The target was a DUF2750 domain-containing protein.

Target sequence: MSKRENTEKLNETLSWLKKRRNIVKALLDGETVEFFDDEGYHVCFASIESDELMKTLHHYRSVSVVQPVNAANDLIWKALPDVRFIAMDFNKDWYGYKNSIHPEDFGWMLDDGKEHRIVPIPEEMFWLLPKFSENKWKKSLLVRPSNV

Starting binder sequence: GIDFDNLKVDIFYMKDKNGEESAGLRLLYKNSSVLAKVKNGEEVEVKILDGDKEETLTIRAEIDDDNIKVTIIKEDGKELKIDVKRKDVKEVPQ

Structure prediction before any mutation:
């Protein structure tokens, strides 16, 4: 096992332990915890044995840390300080824009129709973005949050 | 002017309810981008930026059963010709 591979494994373990700690802490503090099954999210009132929590961790969340499914990771906005809007074209390419945009037949266009600086987002950054199918590309508009 | 080696062209196929065929293009040059829709056998003019300088491009499209042929013409008359197979081009639902 390389040093890089060992470090990656340790970081994954740390992330998994932090998730477990956060859920257990929320239960200990009396905060609302939800679990997810085939019927959706449900409020959890029962204690969870540690082995069960470990096996089913992806089924639990703390309500206080719920994030929108279609939100970009804040790192993308920090990496692109002049970008206020991000959207995906029909071909799954992503672009950042300084001014407001609207969808057209196969891609996004500036509302005022004037040529503006457009930032092609490299594929290496796509992991910071939500995933949309081609059929849902017109729903891909992301707006820079005020707190970044 | 625009250097064709640095121009990225994404091509799409569109067919309306009356059967009229069009090529859709996204052109990207440095940080300037433009969308164009060109009916089969017709041409359009679009404007793209090279820094602060605006250049007009003329775009022609010829579409048949097997191929989409796009010609992009600069103000100085130089041409970029793109010939792609229809099977390799995404069709945009109408």
């Amino acid at each position: 096992m390389s040093k890089r591979e060992n470090t990656e494994k340790l970081n994954e373990t740390l992330s998994w332990l932090k998730k477990r700690r956060n859920i257990v802490k929320a239960l200990l503090d009396g905060e609302t915890v939800e679990f997810f099954d085939d019927e959706g999210y449900h409020v959890c009132f029962a204690s969870i044995e540690s082995d069960e929590l470990m096996k089913t961790l992806h089924h639990y969340r703390s309500v206080s840390v719920v994030q929108p499914v279609n939100a970009a990771n804040d790192l993308i906005w920090k990496a692109l300080p002049d970008v206020r809007f991000i959207a995906m074209d029909f071909n799954k390419d992503w672009y950042g824009y300084k001014n407001s945009i609207h969808p057209e037949d196969f891609g996004w266009m500036l509302d005022d129709g004037k040529e503006h600086r457009i930032v092609p987002i490299p594929e290496e950054m796509f992991w910071l973005l939500p995933k949309f199918s081609e059929n849902k590309w017109k729903k891909s508009l992301l707006v820079r949050p005020s707190n970044v | 002017g625009i250097d064709f080696d640095n121009l990225k062209v994404d091509i799409f196929y569109m067919k309306d309810k009356n059967g009229e065929e069009s090529a859709g293009l996204r052109l990207l040059y440095k940080n300037s981008s433009v969308l164009a829709k060109v009916k089969n056998g017709e041409e359009v003019e679009v404007k793209i930026l090279d820094g602060d300088k605006e250049e007009t491009l003329t775009i022609r499209a010829e579409i048949d059963d097997d191929n989409i042929k796009v010609t992009i013409i600069k103000e100085d008359g130089k041409e970029l010709k793109i010939d792609v197979k229809r099977k390799d081009v995404k069709e945009v639902p109408q």

All structures described here were computed, and the effects on binding are predictions that no experiment has checked.

Step 1 made the substitution Lys8Arg in the binder's first strand, where the lysine formed a salt bridge with target Asp93. The change was predicted to be neutral and was not kept. Arginine made the same bridge, suggesting that either positive side chain could serve.

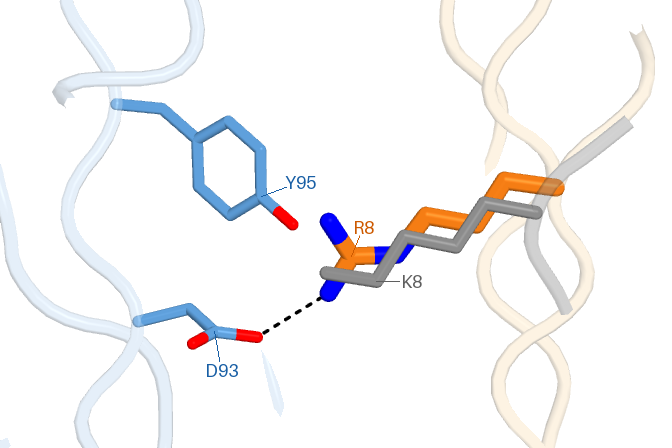
Lys8Arg beside target Asp93 and Tyr95, with the old side chain in gray, the new in orange and target residues in blue. Throughout, dashed lines are the polar contacts of just the one model drawn; the text goes by what most predictions agree on, which may be fewer bonds.

Step 2 combined Asn31Gln and Leu35Arg. Binder loop residue Asn31 had shared a backbone hydrogen bond with target Ile118, while Leu35, in strand 3, lay against target Phe106, Gly107 and Met109. The variant was a poorer predicted binder and was dropped. Gln31 traded the backbone bond for contact with target Arg117, and Arg35 retained only Phe106. A charge may have suited that nonpolar patch poorly, though either substitution could have been responsible.

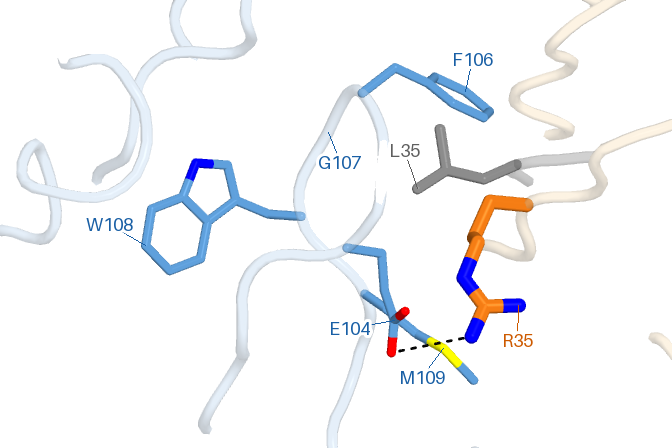
Leu35Arg with target Phe106, Gly107 and Met109.

Step 3 tried Arg26Val in strand 2. The arginine had paired with target Asp89, rested on Tyr95 and hydrogen-bonded to the Trp108 backbone. The predicted loss was large, and the starting design stayed. The variant could not be placed reliably on the target, perhaps because it had lost its only positive partner for Asp89.

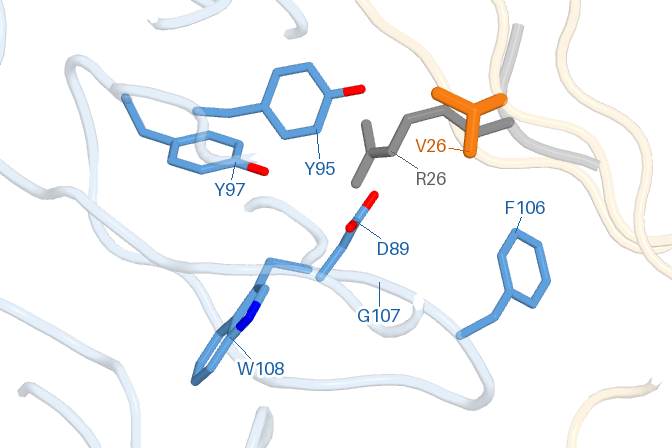
Arg26Val with target Asp89, Tyr95 and Trp108.

Step 4 introduced Asn31Gly, Glu45Thr and Ile59Val. Of these binder positions, only 31 had a steady contact, its backbone bond to target Ile118. The trio was predicted to bind better and became the best design so far. Gly31 kept that bond, and binder Ser33 gained a backbone bond to target His116, while Thr45 and Val59, in strands 4 and 5, made no lasting contact. Glycine may have eased the loop's geometry, and threonine and valine generally favor strands, but their contributions were not separated.

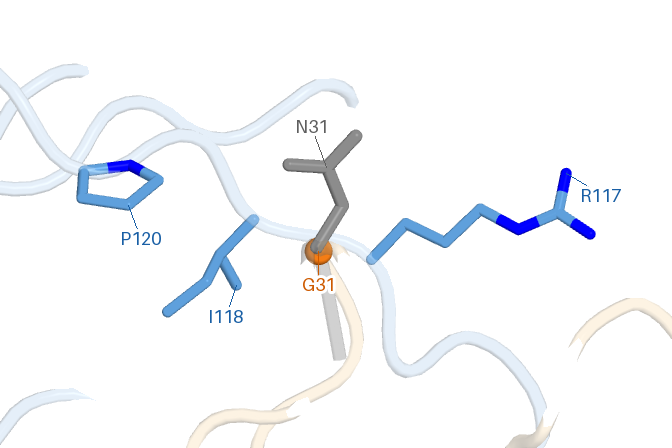
Asn31Gly with target Arg117, Ile118 and Pro120.

In step 5, Leu28Phe enlarged a strand 2 residue that touched target Ile118 and Pro120. Predicted binding hardly moved, so leucine stayed. The ring lay against target Tyr95 instead, apparently exchanging one hydrophobic contact for another.

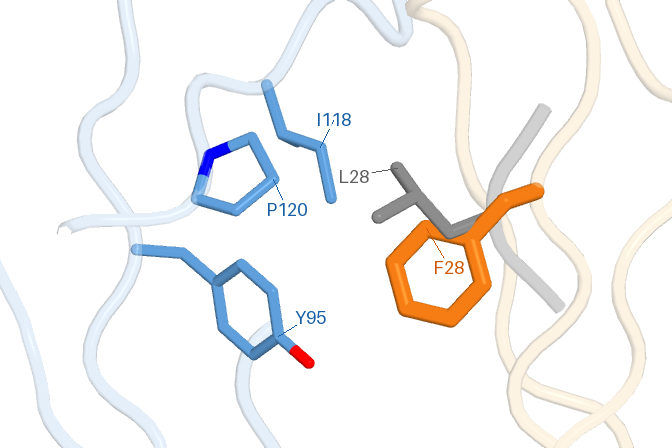
Leu28Phe with target Tyr95, Ile118 and Pro120.

Step 6 brought together Phe12Ala, Leu49Ile and Glu91Pro. Binder Phe12, in strand 1, had nestled against target Phe90, Asn91 and Phe106. Binder Leu49, in strand 4, met target His116, and loop residue Glu91 grazed target Phe90. The set was predicted to bind far worse and was discarded. Ala12 reached only Phe90, while the other two positions kept their contacts, and binder Asp52 lost a salt bridge to target Arg117. Lost packing against Phe106 was a plausible cause, although proline could also have strained the loop.

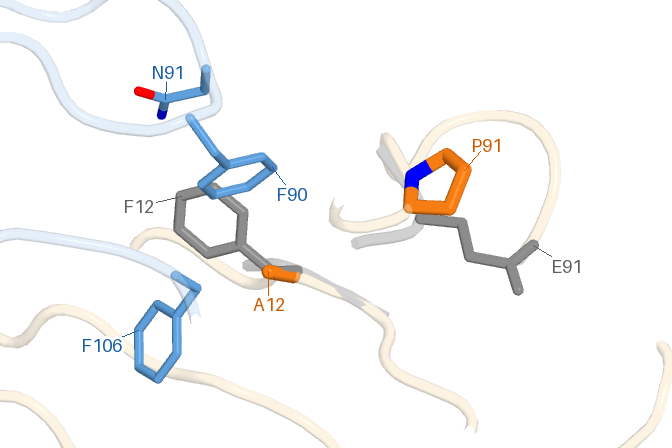
Phe12Ala and Glu91Pro with target Phe90, Asn91 and Phe106.

Step 7 tested Ser33Lys in strand 3, where serine touched target Ile118 and shared a backbone bond with His116. This was a predicted gain and was carried forward. Lys33 formed a salt bridge with target Asp89, lay along Tyr95 and Ile118, and hydrogen-bonded to Tyr97 and the Trp108 backbone. Binder Arg26 gave up those last two partners and picked up target Asn91 and Asp93. Lysine seemed to suit the site because its hydrocarbon stem could cross nonpolar surface and deliver a charge to a cluster of oxygen atoms.

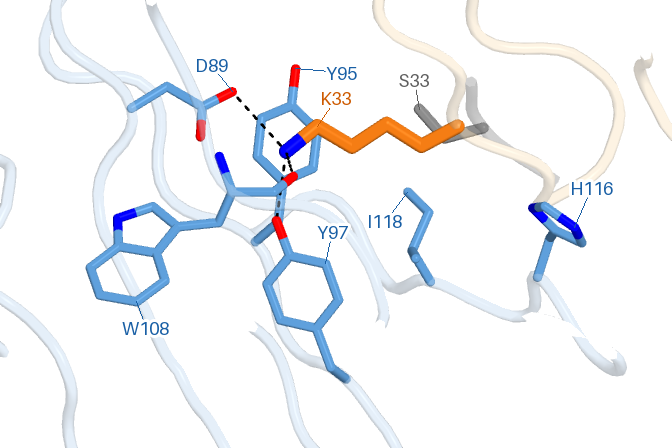
Ser33Lys with target Asp89, Tyr95, Tyr97, Trp108 and Ile118.

Step 8 applied Lys33Ile, Lys37Arg and Glu91Ala. Binder Lys33 had occupied the site around target Asp89, whereas binder Lys37 and Glu91 only brushed target Asp105 and Phe90, respectively. The combination was expected to hurt greatly and was set aside. No dependable bound arrangement emerged. Isoleucine was the likeliest cause, since its side chain could supply neither the salt bridge nor the hydrogen bonds.

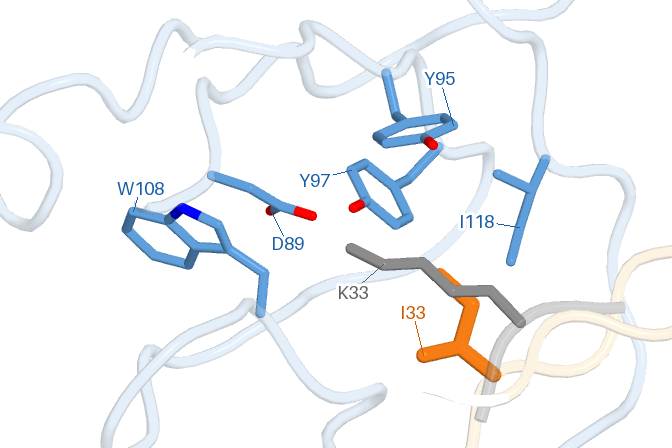
Lys33Ile with target Asp89, Tyr97 and Trp108.

Step 9 paired Gly24Ser, at a strand 2 position skimming target Phe106, with Lys33Arg, at the residue bridging to target Asp89. The pair was predicted to be strongly deleterious and was not adopted. Arg33 nevertheless reproduced lysine's contacts, and Ser24 pressed against Phe106 while binder Met14 lost touch with it. These contacts did not explain so large a loss, and crowding at either position remained possible.

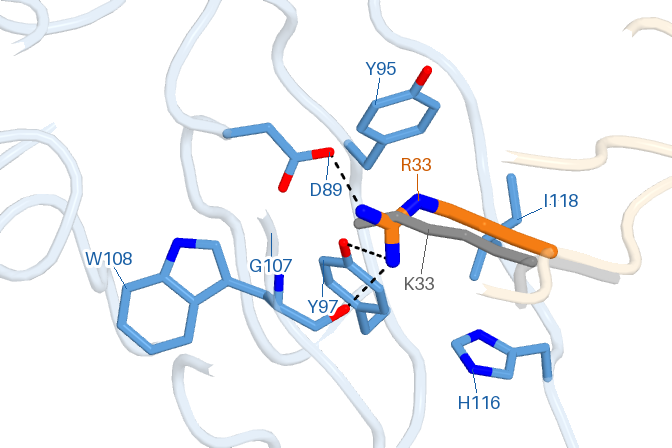
Lys33Arg with target Asp89, Tyr95, Tyr97 and Trp108.

Step 10 restored two starting residues through Gly31Asn and Lys33Ser. Glycine had bonded to the backbone of target Ile118, and lysine had engaged Asp89 and its neighbors. The result was a much poorer predicted binder, leaving the best design so far unchanged. Asn31 preserved the backbone bond, but Ser33 touched only Ile118, pointing to the missing lysine as the probable cause.

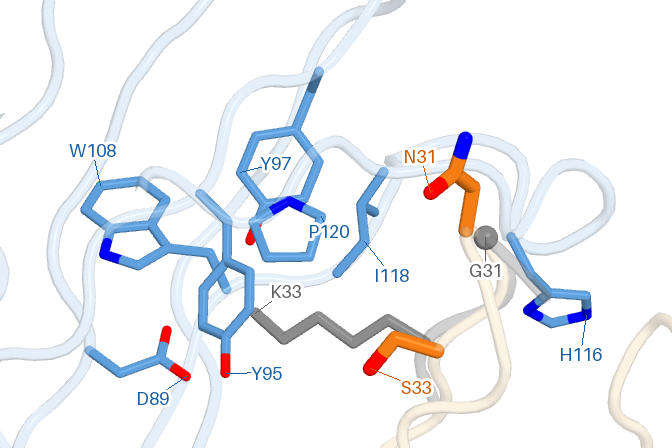
Lys33Ser and Gly31Asn with target Asp89, Tyr97, Ile118 and Pro120.

Step 11 made Leu49Ser and Glu91Gln, at binder residues that had leaned on target His116 and grazed target Phe90, respectively. Binding was expected to stay about the same, and neither was retained. Ser49 scarcely reached His116 and Gln91 remained peripheral, so leucine's contact seemed dispensable.

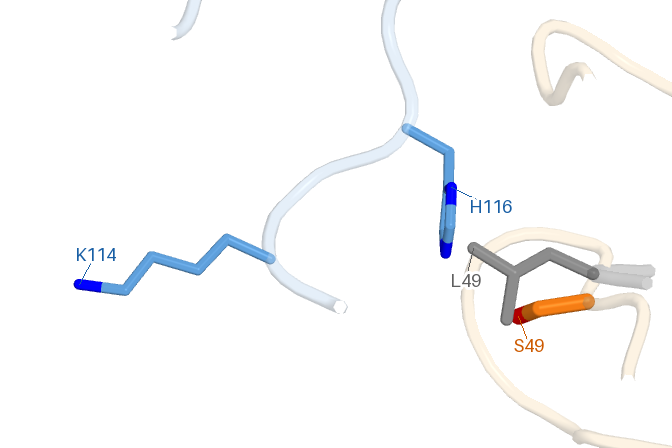
Leu49Ser with target Lys114 and His116.

Step 12 examined Gly31Asn alone, at the backbone link to target Ile118. There was no clear predicted gain or loss, and glycine stayed. Asn31 held the link and added contact with target Pro120. This implicated Lys33Ser in step 10 and suggested that glycine was not essential, at least with Lys33 present.

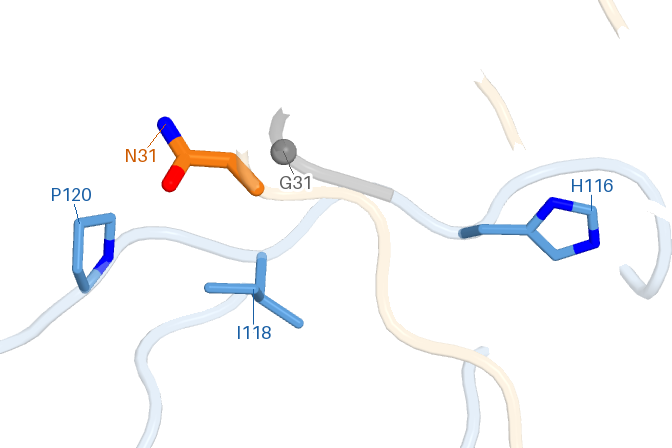
Gly31Asn with target His116, Ile118 and Pro120.

Step 13 combined Phe12Gln, Ala36Pro and Leu49Asp. The phenylalanine had contacted target Phe90, Asn91 and Phe106, the strand 3 alanine had brushed Phe106, and the leucine had met His116. The set was predicted to be neutral and was not kept. Gln12 still reached both target rings, Pro36 stayed marginal, and Asp49 had no steady partner. Compared with alanine in step 6, this hinted that reach mattered more than aromaticity at position 12.

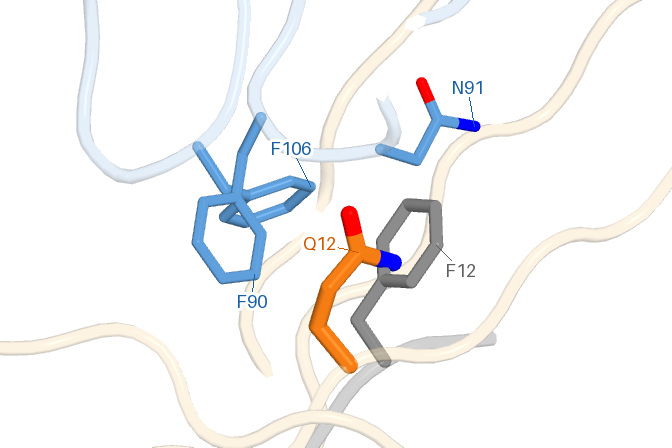
Phe12Gln with target Phe90, Asn91 and Phe106.

Step 14 introduced Met14Ile, Leu25Asn and Lys90Arg. Binder Met14, in strand 1, had covered target Asp105 and Phe106, and binder Leu25, in strand 2, had skimmed Phe106. The loop lysine had touched target Phe90 and Asn91 and paired with Glu134. Predicted binding was similar, so the best design so far stood. Ile14 kept Phe106, Asn25 stayed marginal, and Arg90 kept Phe90 and the salt bridge, probably preserving what mattered most.

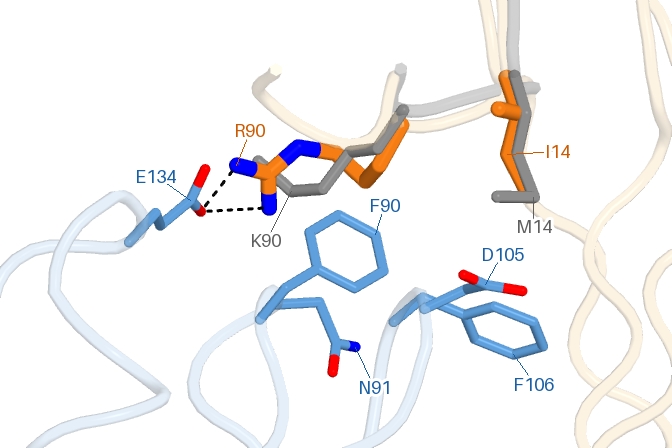
Lys90Arg and Met14Ile with target Phe90, Asp105, Phe106 and Glu134.

Step 15 joined Arg26Ile with Leu49Tyr. The arginine had bridged to target Asp89 and Asp93 and hydrogen-bonded to Asn91 and Tyr95, while the leucine rested on His116. The variant was a better predicted binder, and both substitutions were kept. Ile26 fitted against target Asp89, Asn91 and Phe106, and Tyr49 lay on His116. Binder Lys8 and Asp10 regained their links to target Asp93 and Asn91, respectively. Unlike in step 3, binder Lys33 now paired with Asp89, which probably freed position 26 for nonpolar packing, although tyrosine may have contributed too.

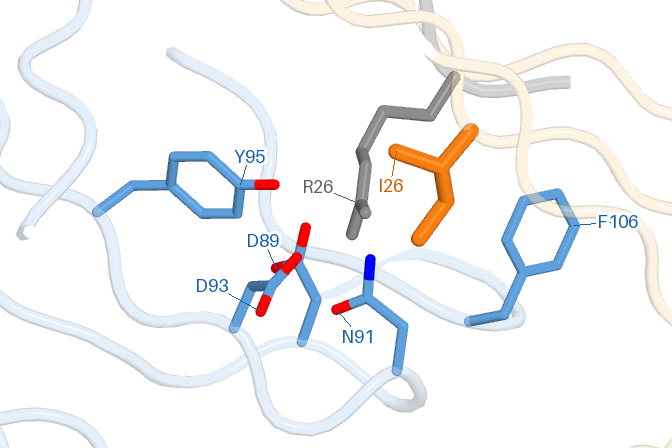
Arg26Ile with target Asp89, Asn91, Asp93 and Phe106.

The best design overall carried Arg26Ile, Asn31Gly, Ser33Lys, Glu45Thr, Leu49Tyr and Ile59Val. It was predicted to bind far better than the starting design, with a confidently modeled interface.

Final binder sequence: GIDFDNLKVDIFYMKDKNGEESAGLILLYKGSKVLAKVKNGEEVTVKIYDGDKEETLTVRAEIDDDNIKVTIIKEDGKELKIDVKRKDVKEVPQ

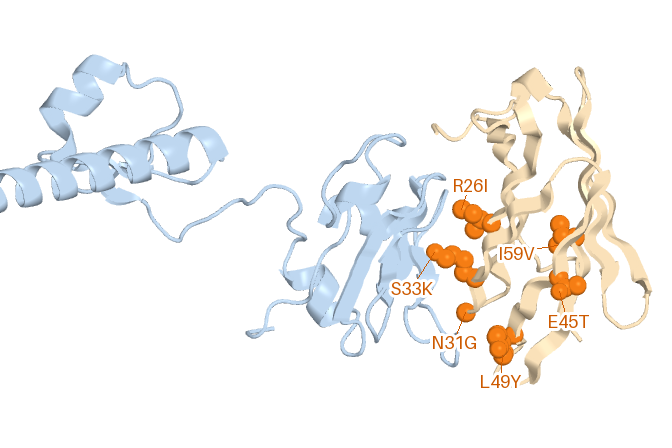
The final complex, with the target in pale blue, the binder in pale orange and side chains that differ from the start as orange spheres.

Above all, the predictions favored lysine at binder position 33, reaching target Asp89, Tyr97 and the Trp108 backbone. With that in place, they favored isoleucine at 26 together with tyrosine at 49. Binder Phe12, Met14, Leu35, Val92 and Pro93 covered the patch around target Phe90 and Phe106, with glutamine tolerated at 12 and isoleucine at 14. Lysine or arginine at binder positions 8 and 90 complemented target Asp93 and Glu134, and glycine or asparagine at 31 maintained the backbone bond to target Ile118.

The predictions disfavored leaving target Asp89 without a positive partner, and every variant that replaced binder Lys33, even with arginine. Alanine at 12, serine at 24, glutamine at 31 and arginine at 35 also warranted caution, though each appeared only alongside other substitutions.